Side-chain changes in a nanobody against a Bacillales methyltransferase

The target is methylated-DNA--protein-cysteine methyltransferase from Bacillales.

Target sequence: MNKTVYWTKLACDGREWLAAASPEGLCYVGASLDAFNEWKRKRLSGCEVLQDQEQMGPFTTELAEYFNGQRTTFSLPLDLRGTPFQQAVWRALCEIPYGQTRAYADIAREVGRPEAVRAAGAAIGANPIWIVVPCHRVIGKNGALTGYRGGLDLKRRLLQLEGAFVQH

Starting nanobody: QVQLVEYGGGSVQAGGYLRLSCVASGSGPSSYSMGWYRQAPGKERELVASISSRGYTTYADSVKGRFTISRDNAKNTVYLQMNSLKPEDTAVYYCAADDGLTDEVDYWGQGTQVTVSS

A model of the two together, with the target as the first chain:
């Protein structure tokens, strides 16, 4: 039986976002249609993928509330699609409180792989659910911004929205 | 090279329990993250539970509170204790290992059938 995945675009904070959800929950948040199409070929094979703003309503509402400063935690169910290591990393990211940050080494240590900082960074970069799985809250040693698939300006904007202090 | 072999599958009635084991052999990194996936007929293969080399665990929401993953590094074995089994848990269960360097599982087991009758 094929599952239906719905997706929509959302205009928030001066930019366009893409969000997708399966019956299990939110599975994608990003900003590029090309990146979404590449990801869905890999992770949603065998699914029917349909654009539907109304079906995505619960998810887009919470995202809009986040961007307008009214939401600091999400209640959305998540459908995390990845390897055992990736899912461990993404779940650890979800434990970083709004307005706080962690170093890459902190995440590697938390998931029981303190030697695997580069692998943790790769998993963080592969996060398919931006904002809600808060990969933007992981920063370099000494507070430096490093790596973000949406660009460092976006990462800085999200941290500023949350009131997190970040050095340049 | 690592080989993964699953044991412990079978048929049980709803409400029952099973314990799966996955024995790793060959020369592979002891630092691999391990997981149990399942695939029911006509459905996608999904991660059910995972465990890092140092014991950090994750669970799919559908099995939280019912399934427990554990590992015994001295025996190179990963376990999945499945309690309060439901017919919807019926699937082939696969052991998986990855080192975290790519977005792909590095090694898969052959799978073991779990059947839960109502």
């Amino acid at each position: 039986m094929n599952k239906t995945v719905y997706w929509t675009k959302l205009a928030c904070d001066g930019r366009e976002w893409l969000a997708a959800a399966s019956p299990e929950g939110l599975c994608y948040v990003g900003a590029s249609l090309d990146a979404f199409n590449e990801w869905k070929r890999k992770r949603l094979s065998g699914c029917e993928v349909l654009q539907d703003q109304e079906q995505m309503g619960p998810f887009t509402t919470e995202l809009a509330e986040y961007f307008n400063g009214q939401r600091t935690t999400f209640s959305l169910p998540l459908d995390l699609r990845g390897t055992p290591f990736q899912q461990a990393v993404w779940r650890a990211l979800c434990e970083i409180p709004y307005g706080q940050t962690r170093a890459y080494a902190d995440i590697a240590r938390e998931v029981g792989r303190p030697e695997a900082v580069r692998a943790a960074g790769a998993a963080i970069g592969a996060n398919p659910i931006w904002i809600v799985v808060p990969c933007h809250r992981v920063i370099g040693k000494n507070g430096a911004l490093t790596g973000y698939r949406g660009g460092l300006d976006l990462k800085r904007r999200l941290l500023q929205l949350e009131g997190a202090f970040v050095q340049h | 090279q690592v080989q993964l072999v699953e044991y412990g599958g079978g048929s049980v009635q709803a409400g029952g329990y099973l314990r799966l084991s996955c024995v790793a052999s060959g020369s592979g990194p002891s630092s691999y993250s391990m997981g149990w996936y399942r695939q029911a007929p006509g459905k996608e293969r999904e991660l059910v539970a995972s465990i890092s080399s140092r014991g950090y665990t994750t669970y799919a929401d559908s099995v939280k509170g019912r399934f427990t993953i554990s590992r015994d590094n001295a025996k190179n074995t990963v376990y999945l204790q499945m309690n309060s089994l439901k017919p919807e848990d019926t699937a082939v269960y696969y052991c998986a290992a990855d080192d975290g360097l790519t977005d792909e599982v590095d090694y898969w087991g052959q799978g073991t059938q779990v059947t839960v009758s109502s």

All structures and outcomes here were predicted computationally, and none has been tested in the lab.

Ser31→Asp, in the nanobody's CDR1 (numbering runs sequentially along each chain), was predicted to be very harmful. The serine had only grazed the target's Arg113, and with aspartate the model found no reliable binding pose. The nearby target Glu115 may have repelled the new negative charge. The starting design remained the parent.

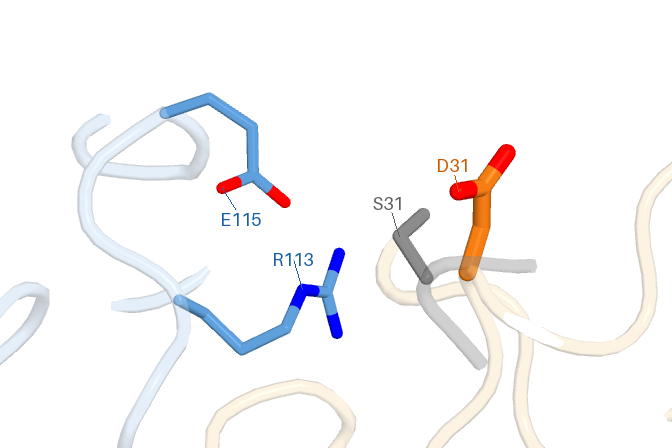
Ser31→Asp laid onto the parent's pose near target Arg113 and Glu115, with the old side chain gray, the new one orange and target residues blue. Each close-up shows one of several predicted models, with close polar atoms joined by dashes; the text counts only contacts that most of the models share.

Combining Ser31→Asp with Tyr59→Thr in CDR2 and Asp99→Glu in CDR3 was predicted to be deleterious. In the parent, the backbones of nanobody residues 59 and 99 had hydrogen-bonded to target Arg91 and Arg113, respectively. The pose was again uncertain, so the added changes had not rescued Asp31.

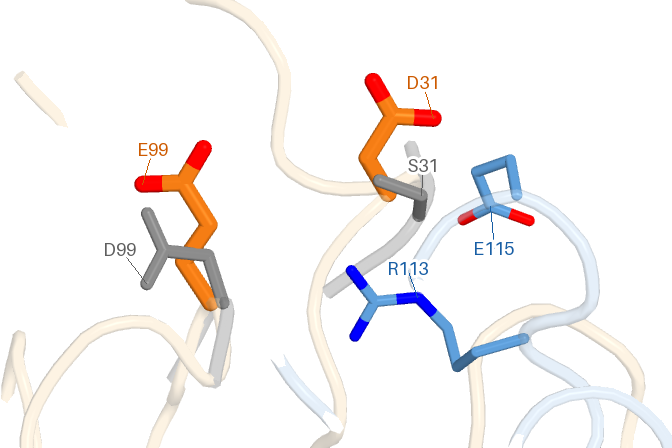
Asp99→Glu and Ser31→Asp, with target Arg113 and Glu115.

Ser33→Tyr in CDR1, together with Tyr59→Arg, was predicted to be helpful. The small serine had touched only target Phe85, whereas the tyrosine lay against Pro84, Phe85, Ala88 and Arg113 and hydrogen-bonded to the backbone of Val111. Arg59 lost the backbone hydrogen bond to target Arg91, while the nanobody's Arg54 gained a salt bridge to Glu115. A ring covering a largely nonpolar patch seemed the likeliest benefit, although the changes were not tested separately. This design became the parent.

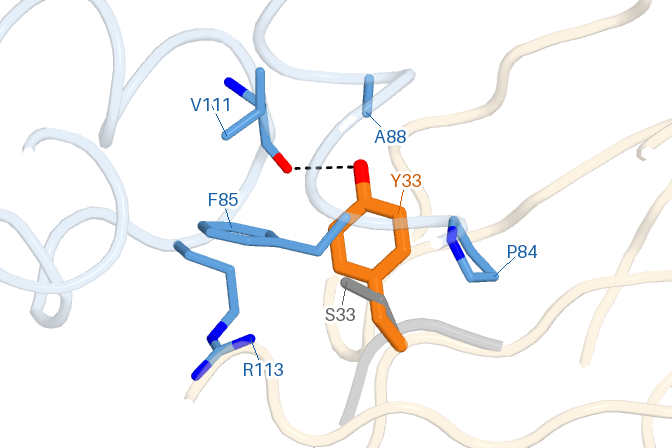
Ser33→Tyr among target Pro84, Phe85, Ala88, Val111 and Arg113.

Tyr33→Phe came out as neutral in the prediction. Phenylalanine kept the same packing but had no hydroxyl to offer the target's Val111 backbone, which suggested that the ring mattered more than the hydrogen bond. The parent kept its tyrosine.

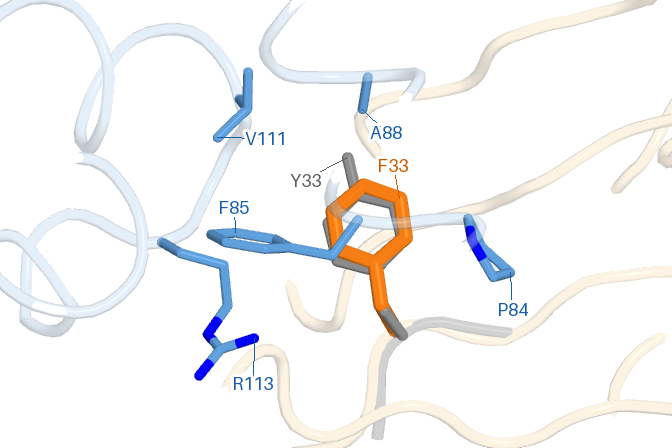
Tyr33→Phe, with target Pro84, Phe85, Ala88, Val111 and Arg113.

A design with Tyr56→Glu in CDR2 and Asp98→Leu in CDR3 was predicted to be severely deleterious, and no convincing pose emerged. Tyr56 had rested on target Glu110 and Val111, so glutamate would have put like charges together. Asp98 had hydrogen-bonded to target Thr83 and the backbone of Phe85, which a leucine side chain cannot do. Either change could have been responsible.

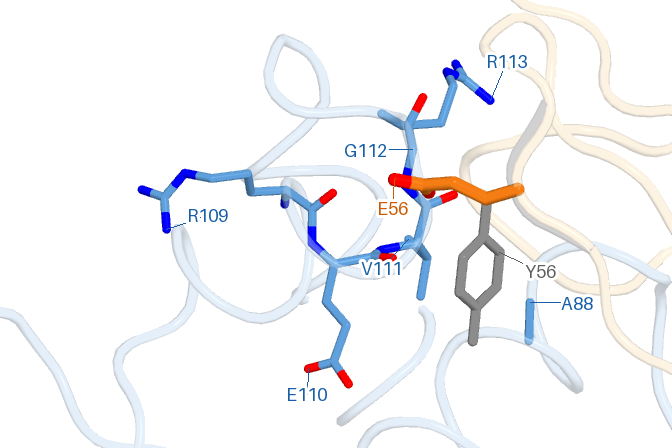
Tyr56→Glu laid onto the parent's pose, beside target Ala88 and Arg109 through Arg113.

Even the conservative Asp98→Glu was predicted to do great harm. Glutamate preserved the hydrogen bonds to target Thr83 and Phe85, but its packing shifted from Pro84 to Phe85. Elsewhere, the nanobody's Tyr33 lost its hold on Ala88 and Val111, and its Ser50 came off Pro84. The extra methylene probably pushed the surfaces out of register, and new contacts at other positions did not compensate.

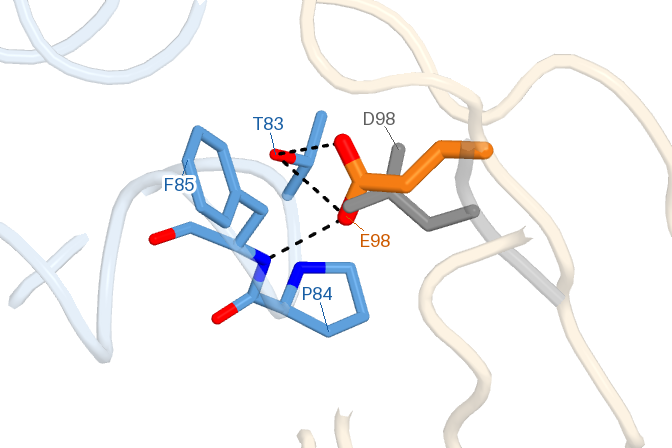
Asp98→Glu at target Thr83, Pro84 and Phe85.

The CDR3 pair Asp103→Ile and Val105→Leu was also predicted to be highly deleterious. Asp103 had formed a salt bridge with target Lys42 and a backbone hydrogen bond to Arg43, while Val105 had brushed Thr83 and Pro84. The variant could not be placed with confidence. Losing the charge pair was one plausible cause, and crowding by leucine was another.

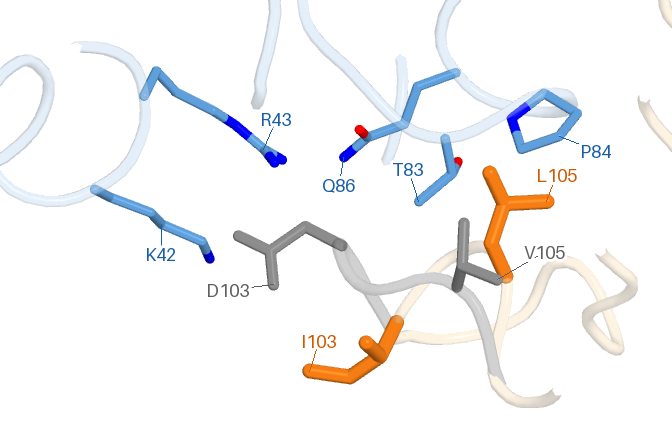
Asp103→Ile and Val105→Leu laid onto the parent's pose, with target Lys42, Arg43, Thr83, Pro84 and Gln86.

Ser53→Ala with Tyr56→Leu, both in CDR2, was predicted to be harmful. Alanine gave up the serine's faint contact with target Gly112 and Arg113. Leucine still reached Val111, but traded Glu110 for Gly112. The broad tyrosine ring may have covered this helix end better, though the alanine could have shared the blame.

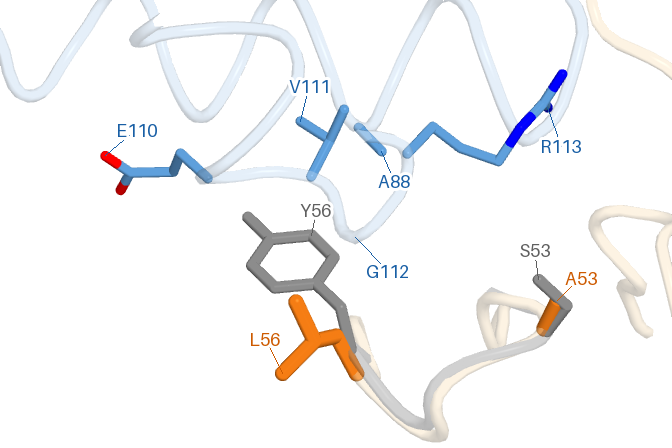
Tyr56→Leu and Ser53→Ala near target Ala88 and Glu110 through Arg113.

For Ser52→Tyr in CDR2, the predicted effect was strongly deleterious. Serine had sat against target Gly112, and tyrosine extended that contact to Arg113, while the nanobody's Arg54 lost its packing on Pro114. Perhaps the ring was too bulky to let CDR2 settle against this target loop.

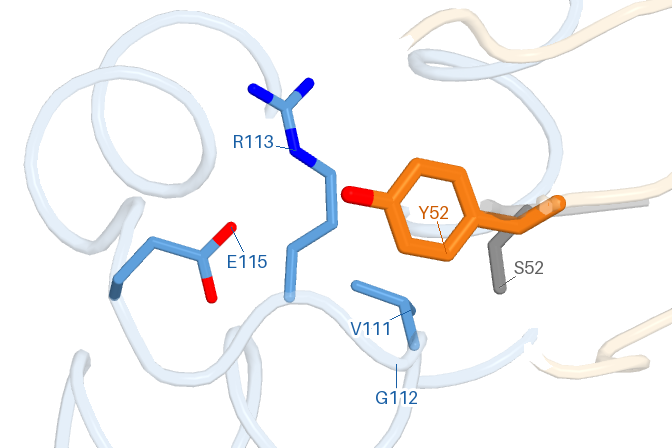
Ser52→Tyr, with target Val111, Gly112, Arg113 and Glu115.

Gly35→Phe, at the end of CDR1, was predicted to be harmful. The ring pressed on target Pro84, which glycine had scarcely reached. However, the nanobody's Tyr33 lost its contacts with Ala88 and Val111, and its framework Tyr37 lost a hydrogen bond to the Gly82 backbone. Despite new contacts from nanobody Ser31 and Ser52, the ring appeared to act as a wedge.

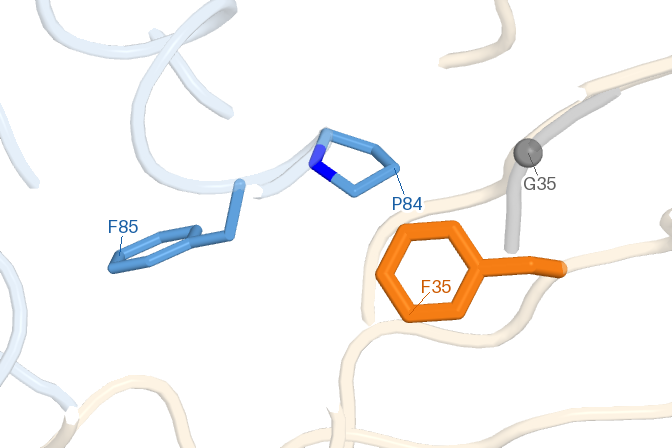
Gly35→Phe beside target Pro84 and Phe85.

Making Tyr33→Met and Arg54→Val together was predicted to be deleterious. Methionine kept target Pro84 and Phe85 but no longer reached Ala88, Val111 or Arg113. Valine touched Gly112 in place of the arginine's packing on Pro114 and salt bridge to Glu115. That bridge had also disappeared in the neutral Phe33 design, so the lost packing was the likelier problem.

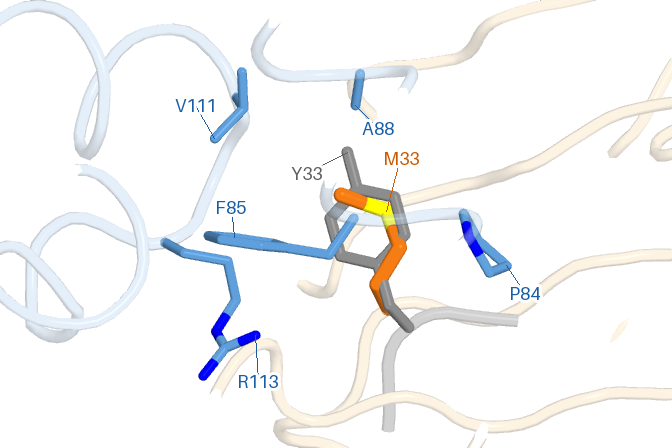
Tyr33→Met, with target Pro84, Phe85, Ala88, Val111 and Arg113.

Ser50→Thr in CDR2 was predicted to be very harmful. Both residues lay against target Pro84, and the contacts did not explain the drop. There may simply have been no room for another methyl group.

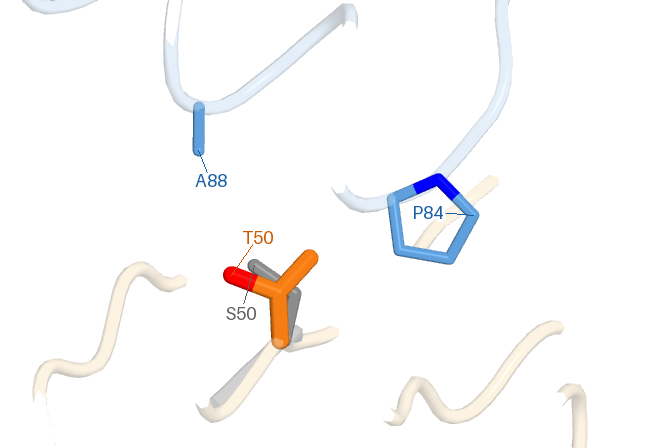
Ser50→Thr near target Pro84 and Ala88.

Pairing Tyr33→Leu with Ser50→Arg was predicted to be highly deleterious, and left no trustworthy pose. Leucine removed the ring that had spanned target Pro84, Phe85, Ala88 and Arg113. Arginine put a long, charged side chain beside Pro84, where even threonine had fared badly. The individual effects could not be separated.

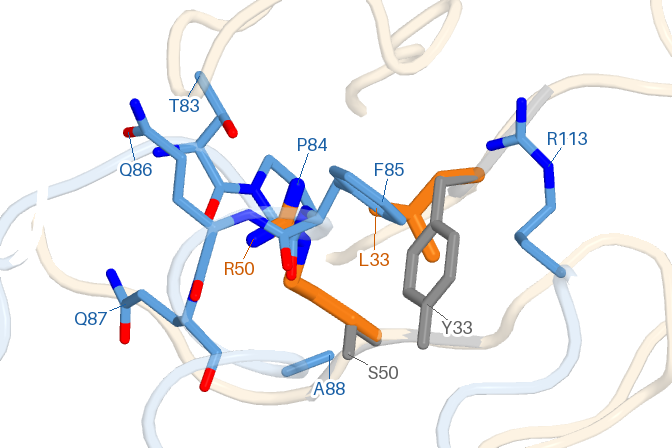
Tyr33→Leu and Ser50→Arg laid onto the parent's pose, with target Thr83 through Ala88 and Arg113.

Val105→Ile alone was predicted to cause substantial harm. Isoleucine turned the valine's glancing contact with target Thr83 and Pro84 into real packing, so the contacts gave no clear reason for the loss. As at nanobody positions 35 and 50, added bulk near Pro84 seemed poorly tolerated.

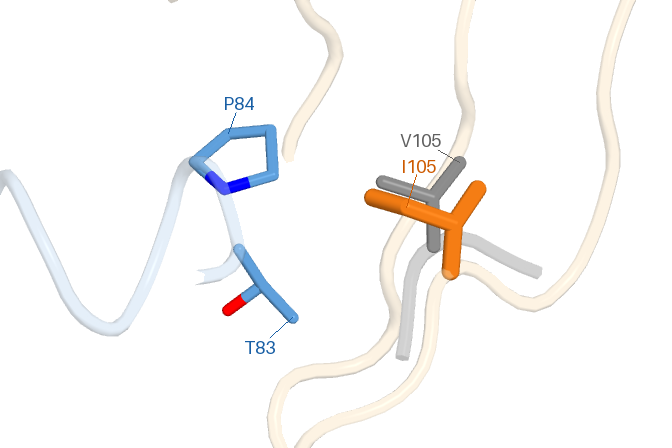
Val105→Ile beside target Thr83 and Pro84.

Arg59→Lys, along with Gly100→Asn and Thr102→Asn in CDR3, was predicted to be beneficial. Lys59 stayed at the fringe of target Arg91, and Asn102 at the fringe of Thr83 and Gln86, much like their predecessors. Asn100 made no lasting contact, where glycine had skimmed Phe85 and Ala119. The neighboring nanobody Leu101, however, now packed against both of those target residues. A shift in CDR3 may have explained the gain, but no single change could be credited. This design became the parent, with all three changes.

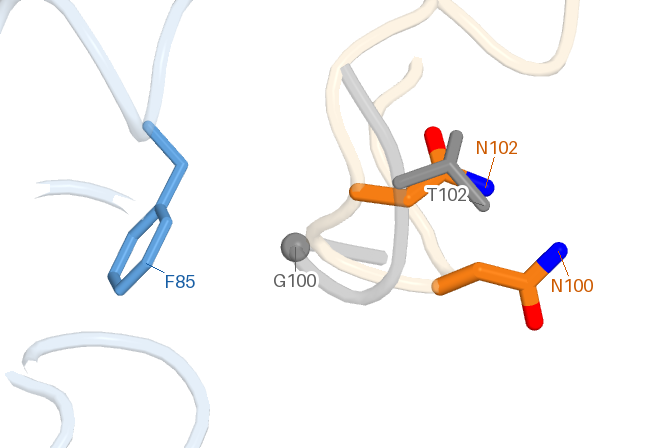
Thr102→Asn and Gly100→Asn, with target Phe85.

Asn100→Val was predicted to be helpful. Where asparagine had found no stable partner, valine nestled against target Phe85, Arg113 and Ala119, displacing the nanobody's Leu101 from Phe85 and Ala119. A compact nonpolar side chain probably suited this hydrophobic spot better than an amide. The change was kept.

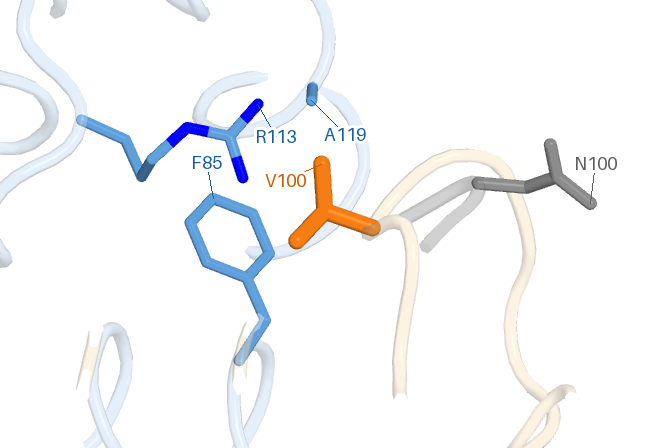
Asn100→Val among target Phe85, Arg113 and Ala119.

That design was the best overall, predicted to be far better than the start and to have a confident interface. Relative to the starting nanobody, it carried Ser33→Tyr, Tyr59→Lys, Gly100→Val and Thr102→Asn.

Final nanobody: QVQLVEYGGGSVQAGGYLRLSCVASGSGPSSYYMGWYRQAPGKERELVASISSRGYTTKADSVKGRFTISRDNAKNTVYLQMNSLKPEDTAVYYCAADDVLNDEVDYWGQGTQVTVSS

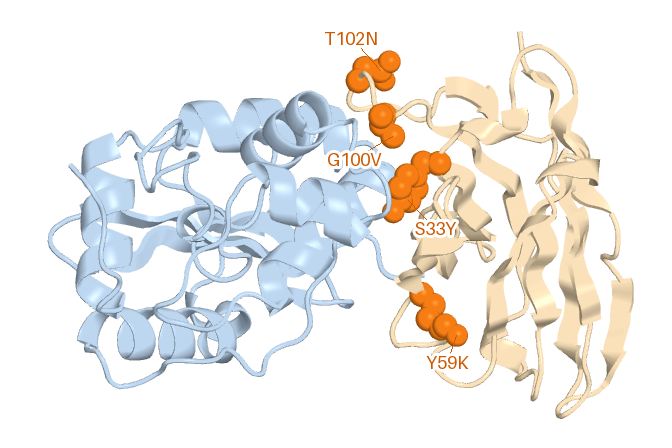
The final complex, with the target pale blue, the nanobody pale orange and side chains that differ from the start as orange spheres.

For this target, the predictions favored covering the patch around Pro84 and Phe85 with an aromatic ring at nanobody position 33, either tyrosine or phenylalanine, and a compact hydrophobe such as valine at 100. They favored a short aspartate at nanobody position 98 to hydrogen-bond with target Thr83 and the Phe85 backbone. On weaker evidence from combined changes, they also favored keeping the nanobody's Tyr56 against Glu110 and Val111, its Arg54 against Pro114, and its Asp103 paired with Lys42.

The nanobody's Tyr37, Leu47 and Thr58 rounded out the modelled interface, along with salt bridges from its Glu44 to target Arg81 and its Glu104 to Lys42, though none of these was varied. The predictions argued against aspartate at nanobody position 31 and against enlarging its Gly35, Ser50, Ser52, Asp98 or Val105. Beside the target's Pro84 in particular, even one extra carbon could carry a large predicted cost.